Student: The target is a MarR family transcriptional regulator from Burkholderiales.

Target sequence: MKEAFIRFLNLKNTLAIKADWLDLTSMQLLEICMVRSDAGQRLTITEAMGLTHVASPATIHRKLFQLLDAGYVTFEYESNNRRTKYLTPTAKSDEHFAKLGTLLLQSAT

Starting nanobody, numbered sequentially: QVQLVESGGGLAKPGGSLRLSCVATGTIFKLNFMGWYRQAPGKDRELVAEIATAGAIIYADSVKGRFTISRDDAKNAVYLQMSDLKSEDTAVYYCNINEFTVVGGQPGEFDYWGQGTRVTVSS

Backbone model:
């Protein structure tokens, strides 16, 4: 199983070289947004900035702006609380993780 | 300290147009939402439109297709172009800035509100 994961890392690193701004911190934040959105438990902006195991709040603030500006995430409101703003992955993010999913499957074979 | 100054309210006829302006003084942090709320007599304050950093926009269903929100970050300004005005648009309109920043190393969320500008349609 180690060899399959190493193949995946090599393919993933090739894809990352083409990404014009996806650094490790930005990628980790986006992955958390994807997992939370899939579970029906989207991150709020304040909650994301408090993920201190990822980075400092100041670093997270900057990376969220970069993800938003590059079109990887957008904001959605809670319908019964219009002041709460949730981070939602966009179609651009779905496409990116679909490519990663393909690489993962290729690496398993 | 952030202060918001609204202008552009007034009296309009049904089918008419008005343009609201709101200018912020002070420091506005990059991750923010600028918008307009309104409150008619005897009703709760409601969101009209909001525009985020990088341009994501939300409109209330009652104003879609009639109102257009925009922002000018160089001027720290947000605008509401109101067209095809109806009597039910009569309200006090409030500018709002909701920002997310770091204060003392900790995440912070702040709301700033204007004093309001009155819009009256055929009264």

Tutor: Every structure and binding outcome here is predicted from modeled complexes, not measured.

Student: Is binding worse or better with p.Phe33Leu in the binder?

Tutor: Worse, by prediction. Phe33, in CDR1, rests against the target's Ile45, Phe75 and Lys85. With leucine, no reliable binding arrangement emerges, perhaps because a smaller, nonaromatic side chain fills that space poorly. The starting design remains our reference, the best so far.

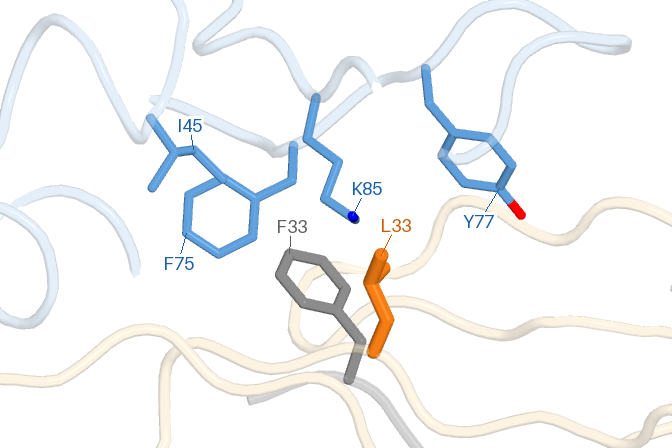
The p.Phe33Leu change near target Ile45, Phe75 and Lys85, with the old side chain gray, the new one orange and target residues blue. In every panel, a dashed line is a polar contact in that particular model; only those that persist from model to model count as bonds in the text.

Student: Is the variant with p.Gly105Gln and p.Pro107Asp a stronger binder?

Tutor: No, it is predicted to be weaker. In CDR3, Gly105 grazes target Pro57, while Pro107 lies against target Met49 and Pro57. The variant has no dependable placement. Aspartate may suit that nonpolar patch badly, but either change could be responsible.

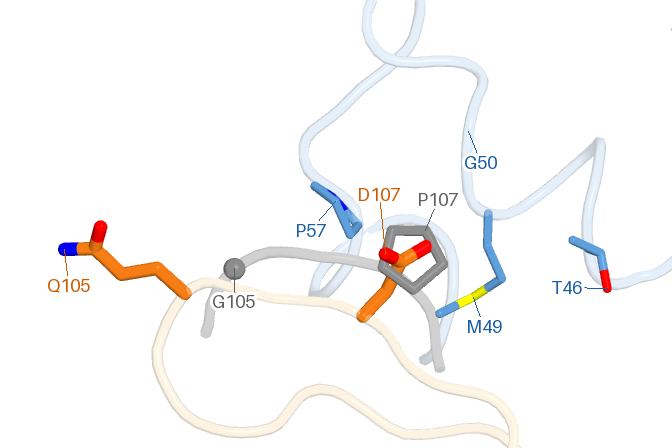
The p.Gly105Gln and p.Pro107Asp changes near target Met49 and Pro57.

Student: Does binding get worse or better with p.Leu31Asn and p.Asp111Tyr?

Tutor: Better, the prediction says. CDR1 residue 31 shifts from target His61 to Phe65. In CDR3, residue 111 trades a salt bridge with target Arg83 for a hydrogen bond to its backbone. Binder Glu50 also gains contact with target Phe75. Neither change can take sole credit, and both enter the reference.

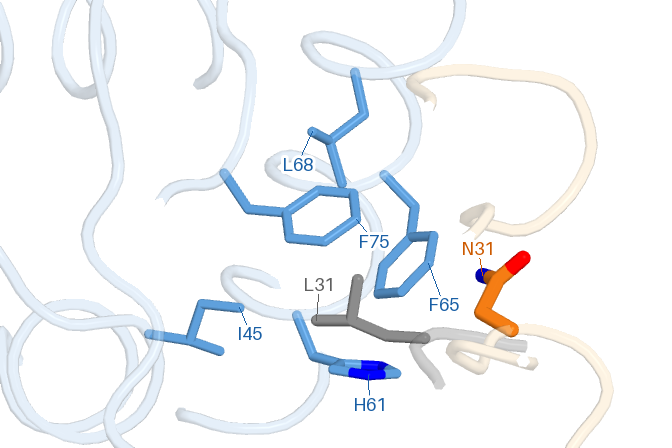
The p.Leu31Asn change near target His61 and Phe65.

Student: What is the impact of p.Phe33Tyr on binding strength?

Tutor: Predicted strength decreases sharply. The reference's Phe33 nestles among target Ile45, Phe65, Leu68, Phe75 and Lys85. Tyrosine adds only a hydroxyl, yet the binding arrangement becomes uncertain. This largely hydrophobic site probably has little room for an extra polar group.

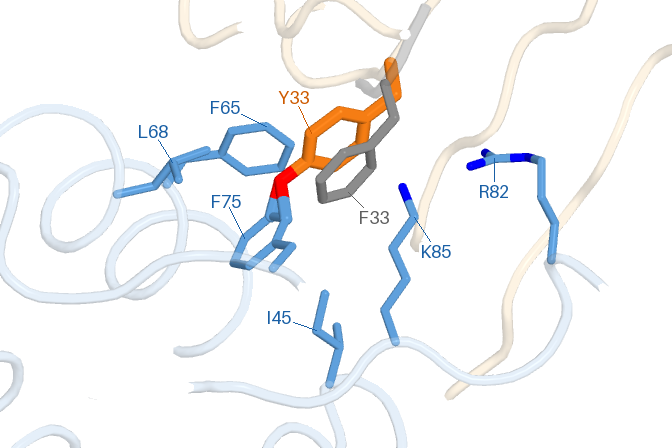
The p.Phe33Tyr change near target Ile45, Phe65, Leu68 and Phe75.

Student: Which direction does binding move with p.Asn32Pro and p.Val102Ile?

Tutor: Far downward, in the model. Asn32 in CDR1 brushes target Phe65, whereas proline keeps no consistent contact. Val102 in CDR3 meets target Pro57 and Ala58, but isoleucine keeps only Pro57. Binder Thr53 also loses target Phe65. Proline might distort CDR1, or isoleucine might fit poorly.

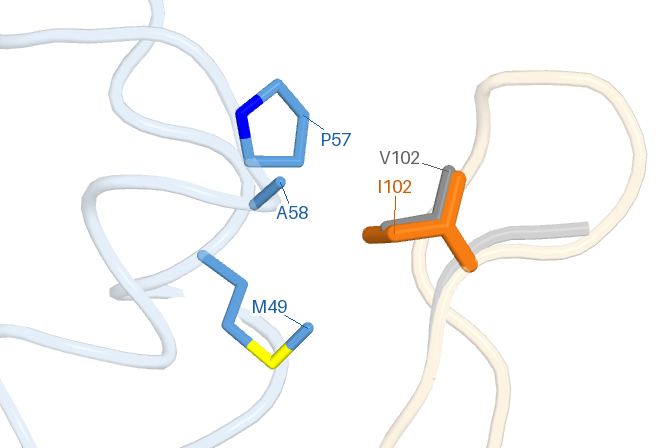
The p.Val102Ile change near target Pro57 and Ala58.

Student: Do p.Asn31Ile and p.Glu50Asp make this a weaker binder?

Tutor: Yes, much weaker, as predicted. Asn31 leans on target Phe65. Glu50, in CDR2, touches target Phe75, hydrogen-bonds to Tyr77 and forms a salt bridge with Lys85. The variant has no trustworthy placement. Aspartate keeps the charge but may be too short for those partners, though isoleucine could also be at fault.

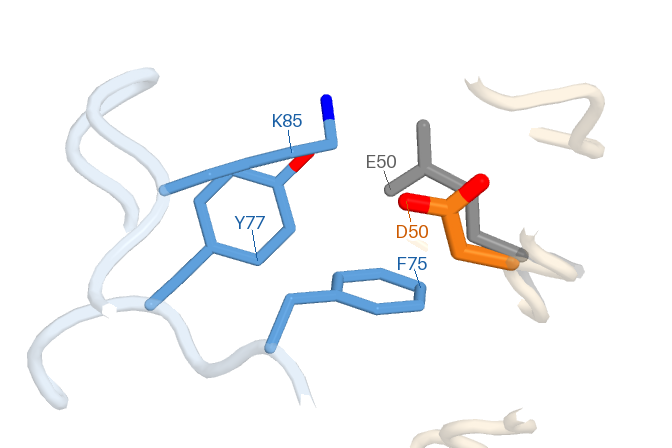
The p.Glu50Asp change laid onto the reference's pose, near target Phe75, Tyr77 and Lys85.

Student: Is binding worse or better with p.Ala54Lys and p.Asn98Glu?

Tutor: Predicted binding is worse. Ala54 in CDR2 sits against target Asp69, which lysine only skims. In CDR3, residue 98 turns its hydrogen bond with target Lys85 into a salt bridge. Both changes look complementary in charge, but binder Glu50 already pairs with Lys85, so a second acid might add more burial cost than attraction.

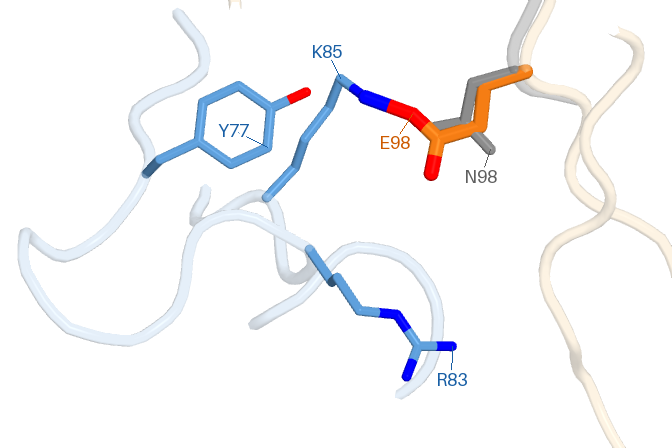
The p.Asn98Glu change near target Lys85.

Student: Is the p.Gly108Val variant a stronger binder?

Tutor: Yes, it is expected to be stronger, and it becomes the reference. Neither residue at this CDR3 position touches the target consistently, so contacts don't explain the gain. Valine may restrict a flexible loop helpfully.

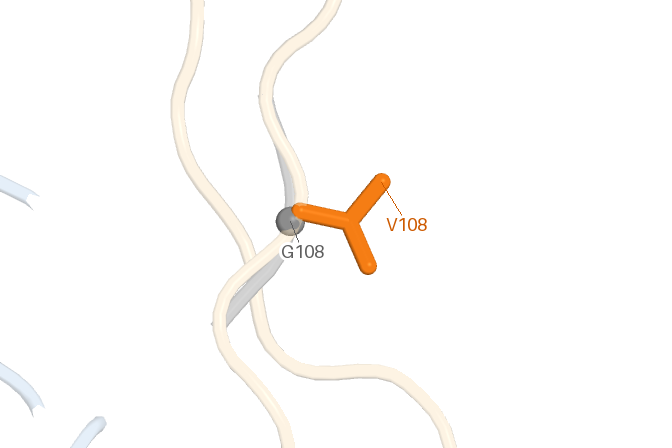
The p.Gly108Val change, with no target residue close enough to draw.

Student: Does binding get worse or better with p.Phe33Trp and p.Phe100Ala?

Tutor: Much worse, the model suggests, with no convincing complex. Phe33 occupies its hydrophobic site, and Phe100 in CDR3 covers target Ile45, Thr46 and Met49. Tryptophan may crowd the first site while alanine leaves the second bare; their effects can't be separated.

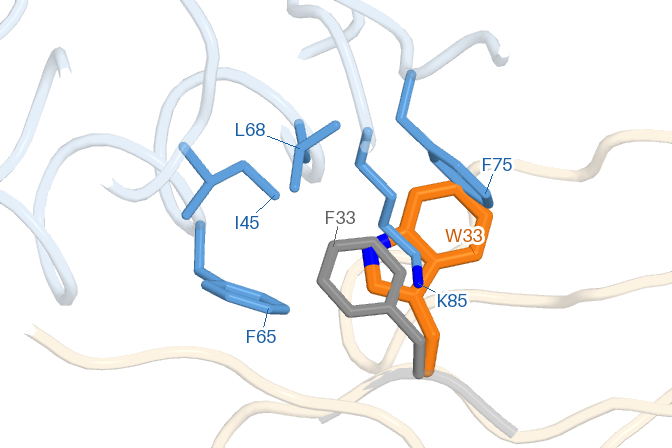
The p.Phe33Trp change laid onto the reference's pose, near target Ile45, Phe65, Leu68 and Phe75.

Student: What is the impact of p.Ala52Gly and p.Gly105Thr?

Tutor: Computed binding strength falls steeply, and the binder's placement becomes uncertain. Ala52 in CDR2 lightly touches target Phe65, Leu68 and Phe75, and Gly105 grazes target Pro57. Such light contacts explain little. Removing one glycine and introducing another may alter the loops' shapes.

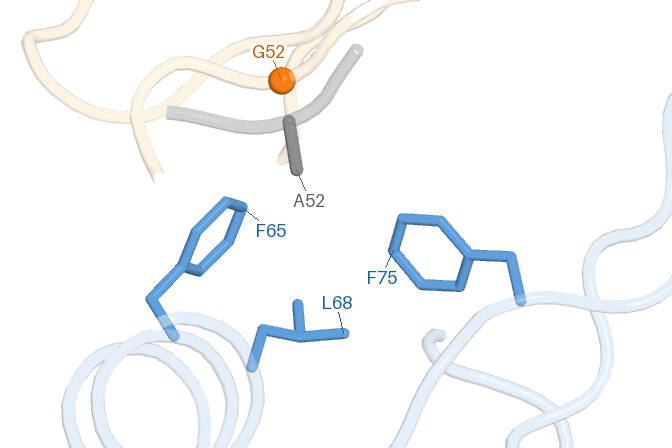
The p.Ala52Gly change near target Phe65, Leu68 and Phe75.

Student: Which direction does binding move with p.Val103Ile?

Tutor: Nowhere much; the prediction stays about flat. Neither side chain at this CDR3 position holds a lasting target contact, so the extra carbon probably matters little. The reference keeps valine.

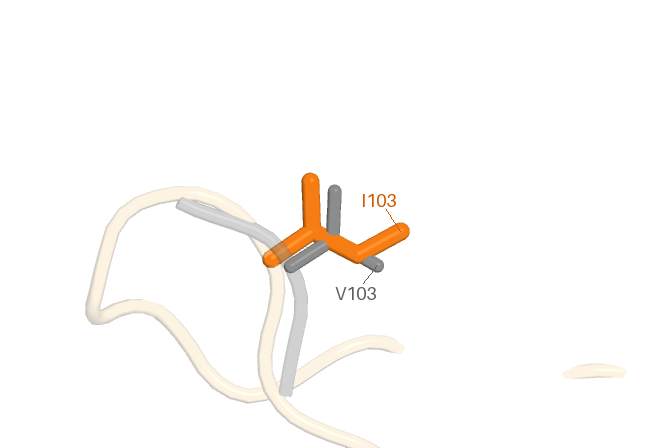
The p.Val103Ile change, with no target residue close enough to draw.

Student: Does p.Ile51Pro make this a weaker binder?

Tutor: Yes, far weaker in the prediction, with no reliable arrangement. Ile51 in CDR2 hardly reaches target Phe75, so the cause is probably structural. Proline lacks a backbone NH and could disrupt the strand carrying binder Glu50 and Ala52.

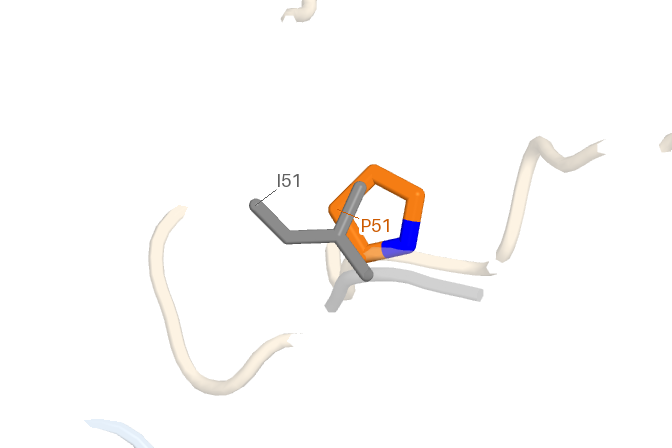
The p.Ile51Pro change, with no target residue close enough to draw.

Student: Is binding worse or better with p.Asn32Ser and p.Phe100Ile?

Tutor: Much worse, as modeled. Serine brushes target Phe65 just as asparagine does. Ile100 keeps target Ile45 and Met49 and gains a backbone hydrogen bond with His61, but loses Thr46. Binder Asn31 gains target His61, while binder Phe33 loses target Leu68. The new contacts apparently don't make up for what the pair disturbs.

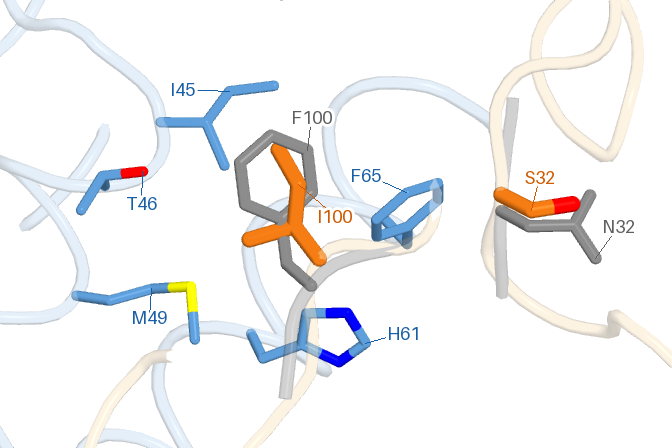
The p.Asn32Ser and p.Phe100Ile changes near target Ile45, Thr46, Met49, His61 and Phe65.

Student: Is the variant with p.Ala54His and p.Phe100Ile a stronger binder?

Tutor: No, it is predicted to be weaker. Histidine contacts target Asp69 as alanine does. Ile100 again makes the backbone bond with target His61 and keeps Ile45, but loses both Thr46 and Met49. Reduced coverage is a plausible cause in both Ile100 variants, though neither isolates that change.

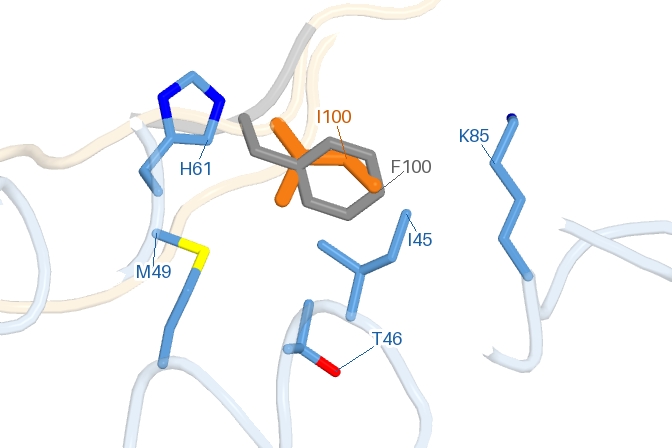
The p.Phe100Ile change near target Ile45, Thr46, Met49 and His61.

Student: Does binding get worse or better with p.Tyr111Leu?

Tutor: Worse, according to the model. Tyr111 hydrogen-bonds to the backbone of target Arg83, while leucine has no polar group to offer and makes no stable contact. This single change suggests that tyrosine's reach and hydroxyl are useful.

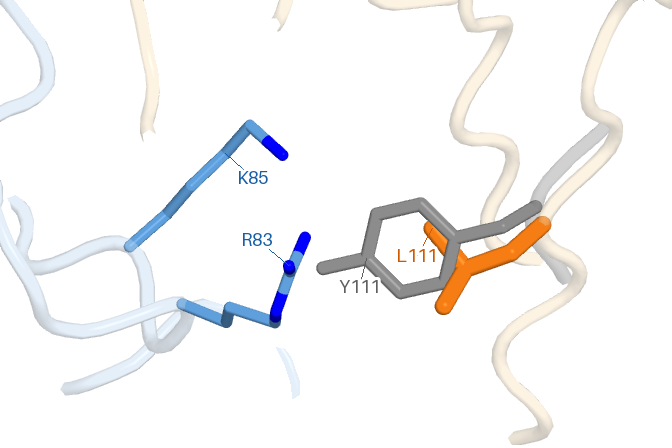
The p.Tyr111Leu change near target Arg83 and Lys85.

Student: What is the impact of p.Phe29Asp and p.Gly55Arg?

Tutor: Predicted binding strength increases, and both enter the reference. Neither original residue has a consistent target contact. Asp29 in CDR1 now grazes target His61. Arg55 in CDR2 lies against target Ala70 and Gly71 and hydrogen-bonds to the Ala70 backbone, despite the like charge of target Lys92 nearby.

Elsewhere, binder Asn31 gains a backbone hydrogen bond with target His61, binder Ala52 settles against target Phe75, and binder Thr53 hydrogen-bonds to the backbone of target Leu68. Binder Phe33, Thr53 and Ala54 lose target Leu68, Phe65 and Asp69, respectively. Arginine's reach may extend the interface, but the credit belongs to the pair.

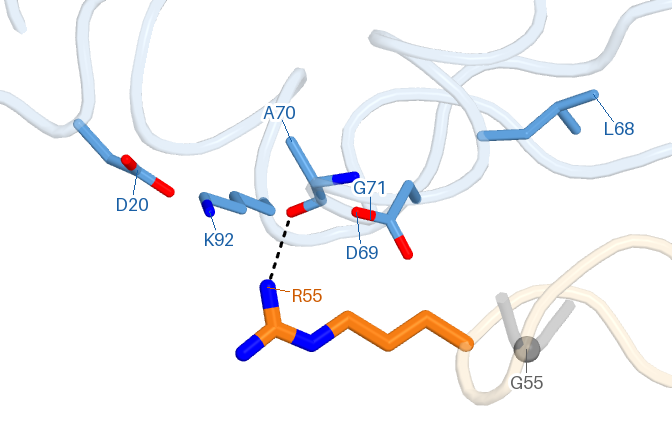
The p.Gly55Arg change near target Ala70, Gly71 and Lys92.

Student: Which design is best overall?

Tutor: That last variant, which carries p.Phe29Asp, p.Leu31Asn, p.Gly55Arg, p.Gly108Val and p.Asp111Tyr. It is predicted to bind far better than the start, with a confidently modeled interface.

Final sequence: QVQLVESGGGLAKPGGSLRLSCVATGTIDKNNFMGWYRQAPGKDRELVAEIATARAIIYADSVKGRFTISRDDAKNAVYLQMSDLKSEDTAVYYCNINEFTVVGGQPVEFYYWGQGTRVTVSS

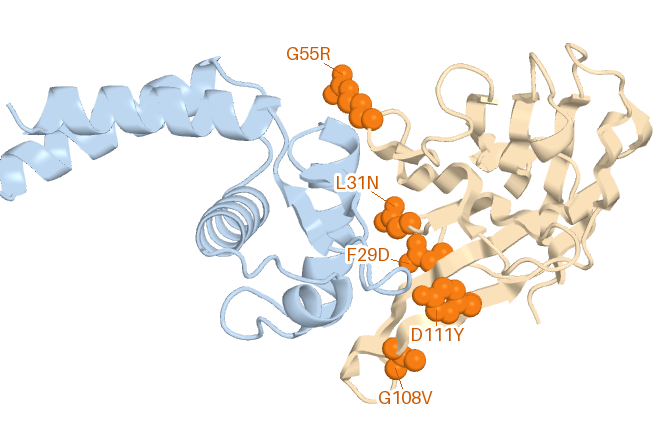
The whole final complex, with the target pale blue, the binder pale orange and side chains that differ from the start as orange spheres.

Student: What does this target want from a binder?

Tutor: The predictions favor phenylalanine at binder position 33, fitted among target Ile45, Phe65, Phe75 and Lys85. They also favor a nonpolar CDR3 surface: Phe100 on target Ile45, Val102 on Pro57 and Ala58, and Pro107 on Thr46 and Met49. For polar contacts, they favor binder Glu50 reaching target Tyr77 and Lys85, neutral Asn98 beside that lysine, and Asn31, Arg55 and Tyr111 bonding with target His61, Ala70 and Arg83. Valine at binder 108 seems to help indirectly.

They disfavor leucine or tyrosine at binder 33, proline at 51 and leucine at 111. More tentatively, since these changes come in pairs, they argue against shrinking binder residues 50, 52 or 100, enlarging 33 or 54, replacing Asn32 or Gly105, and putting acids at 98 or 107.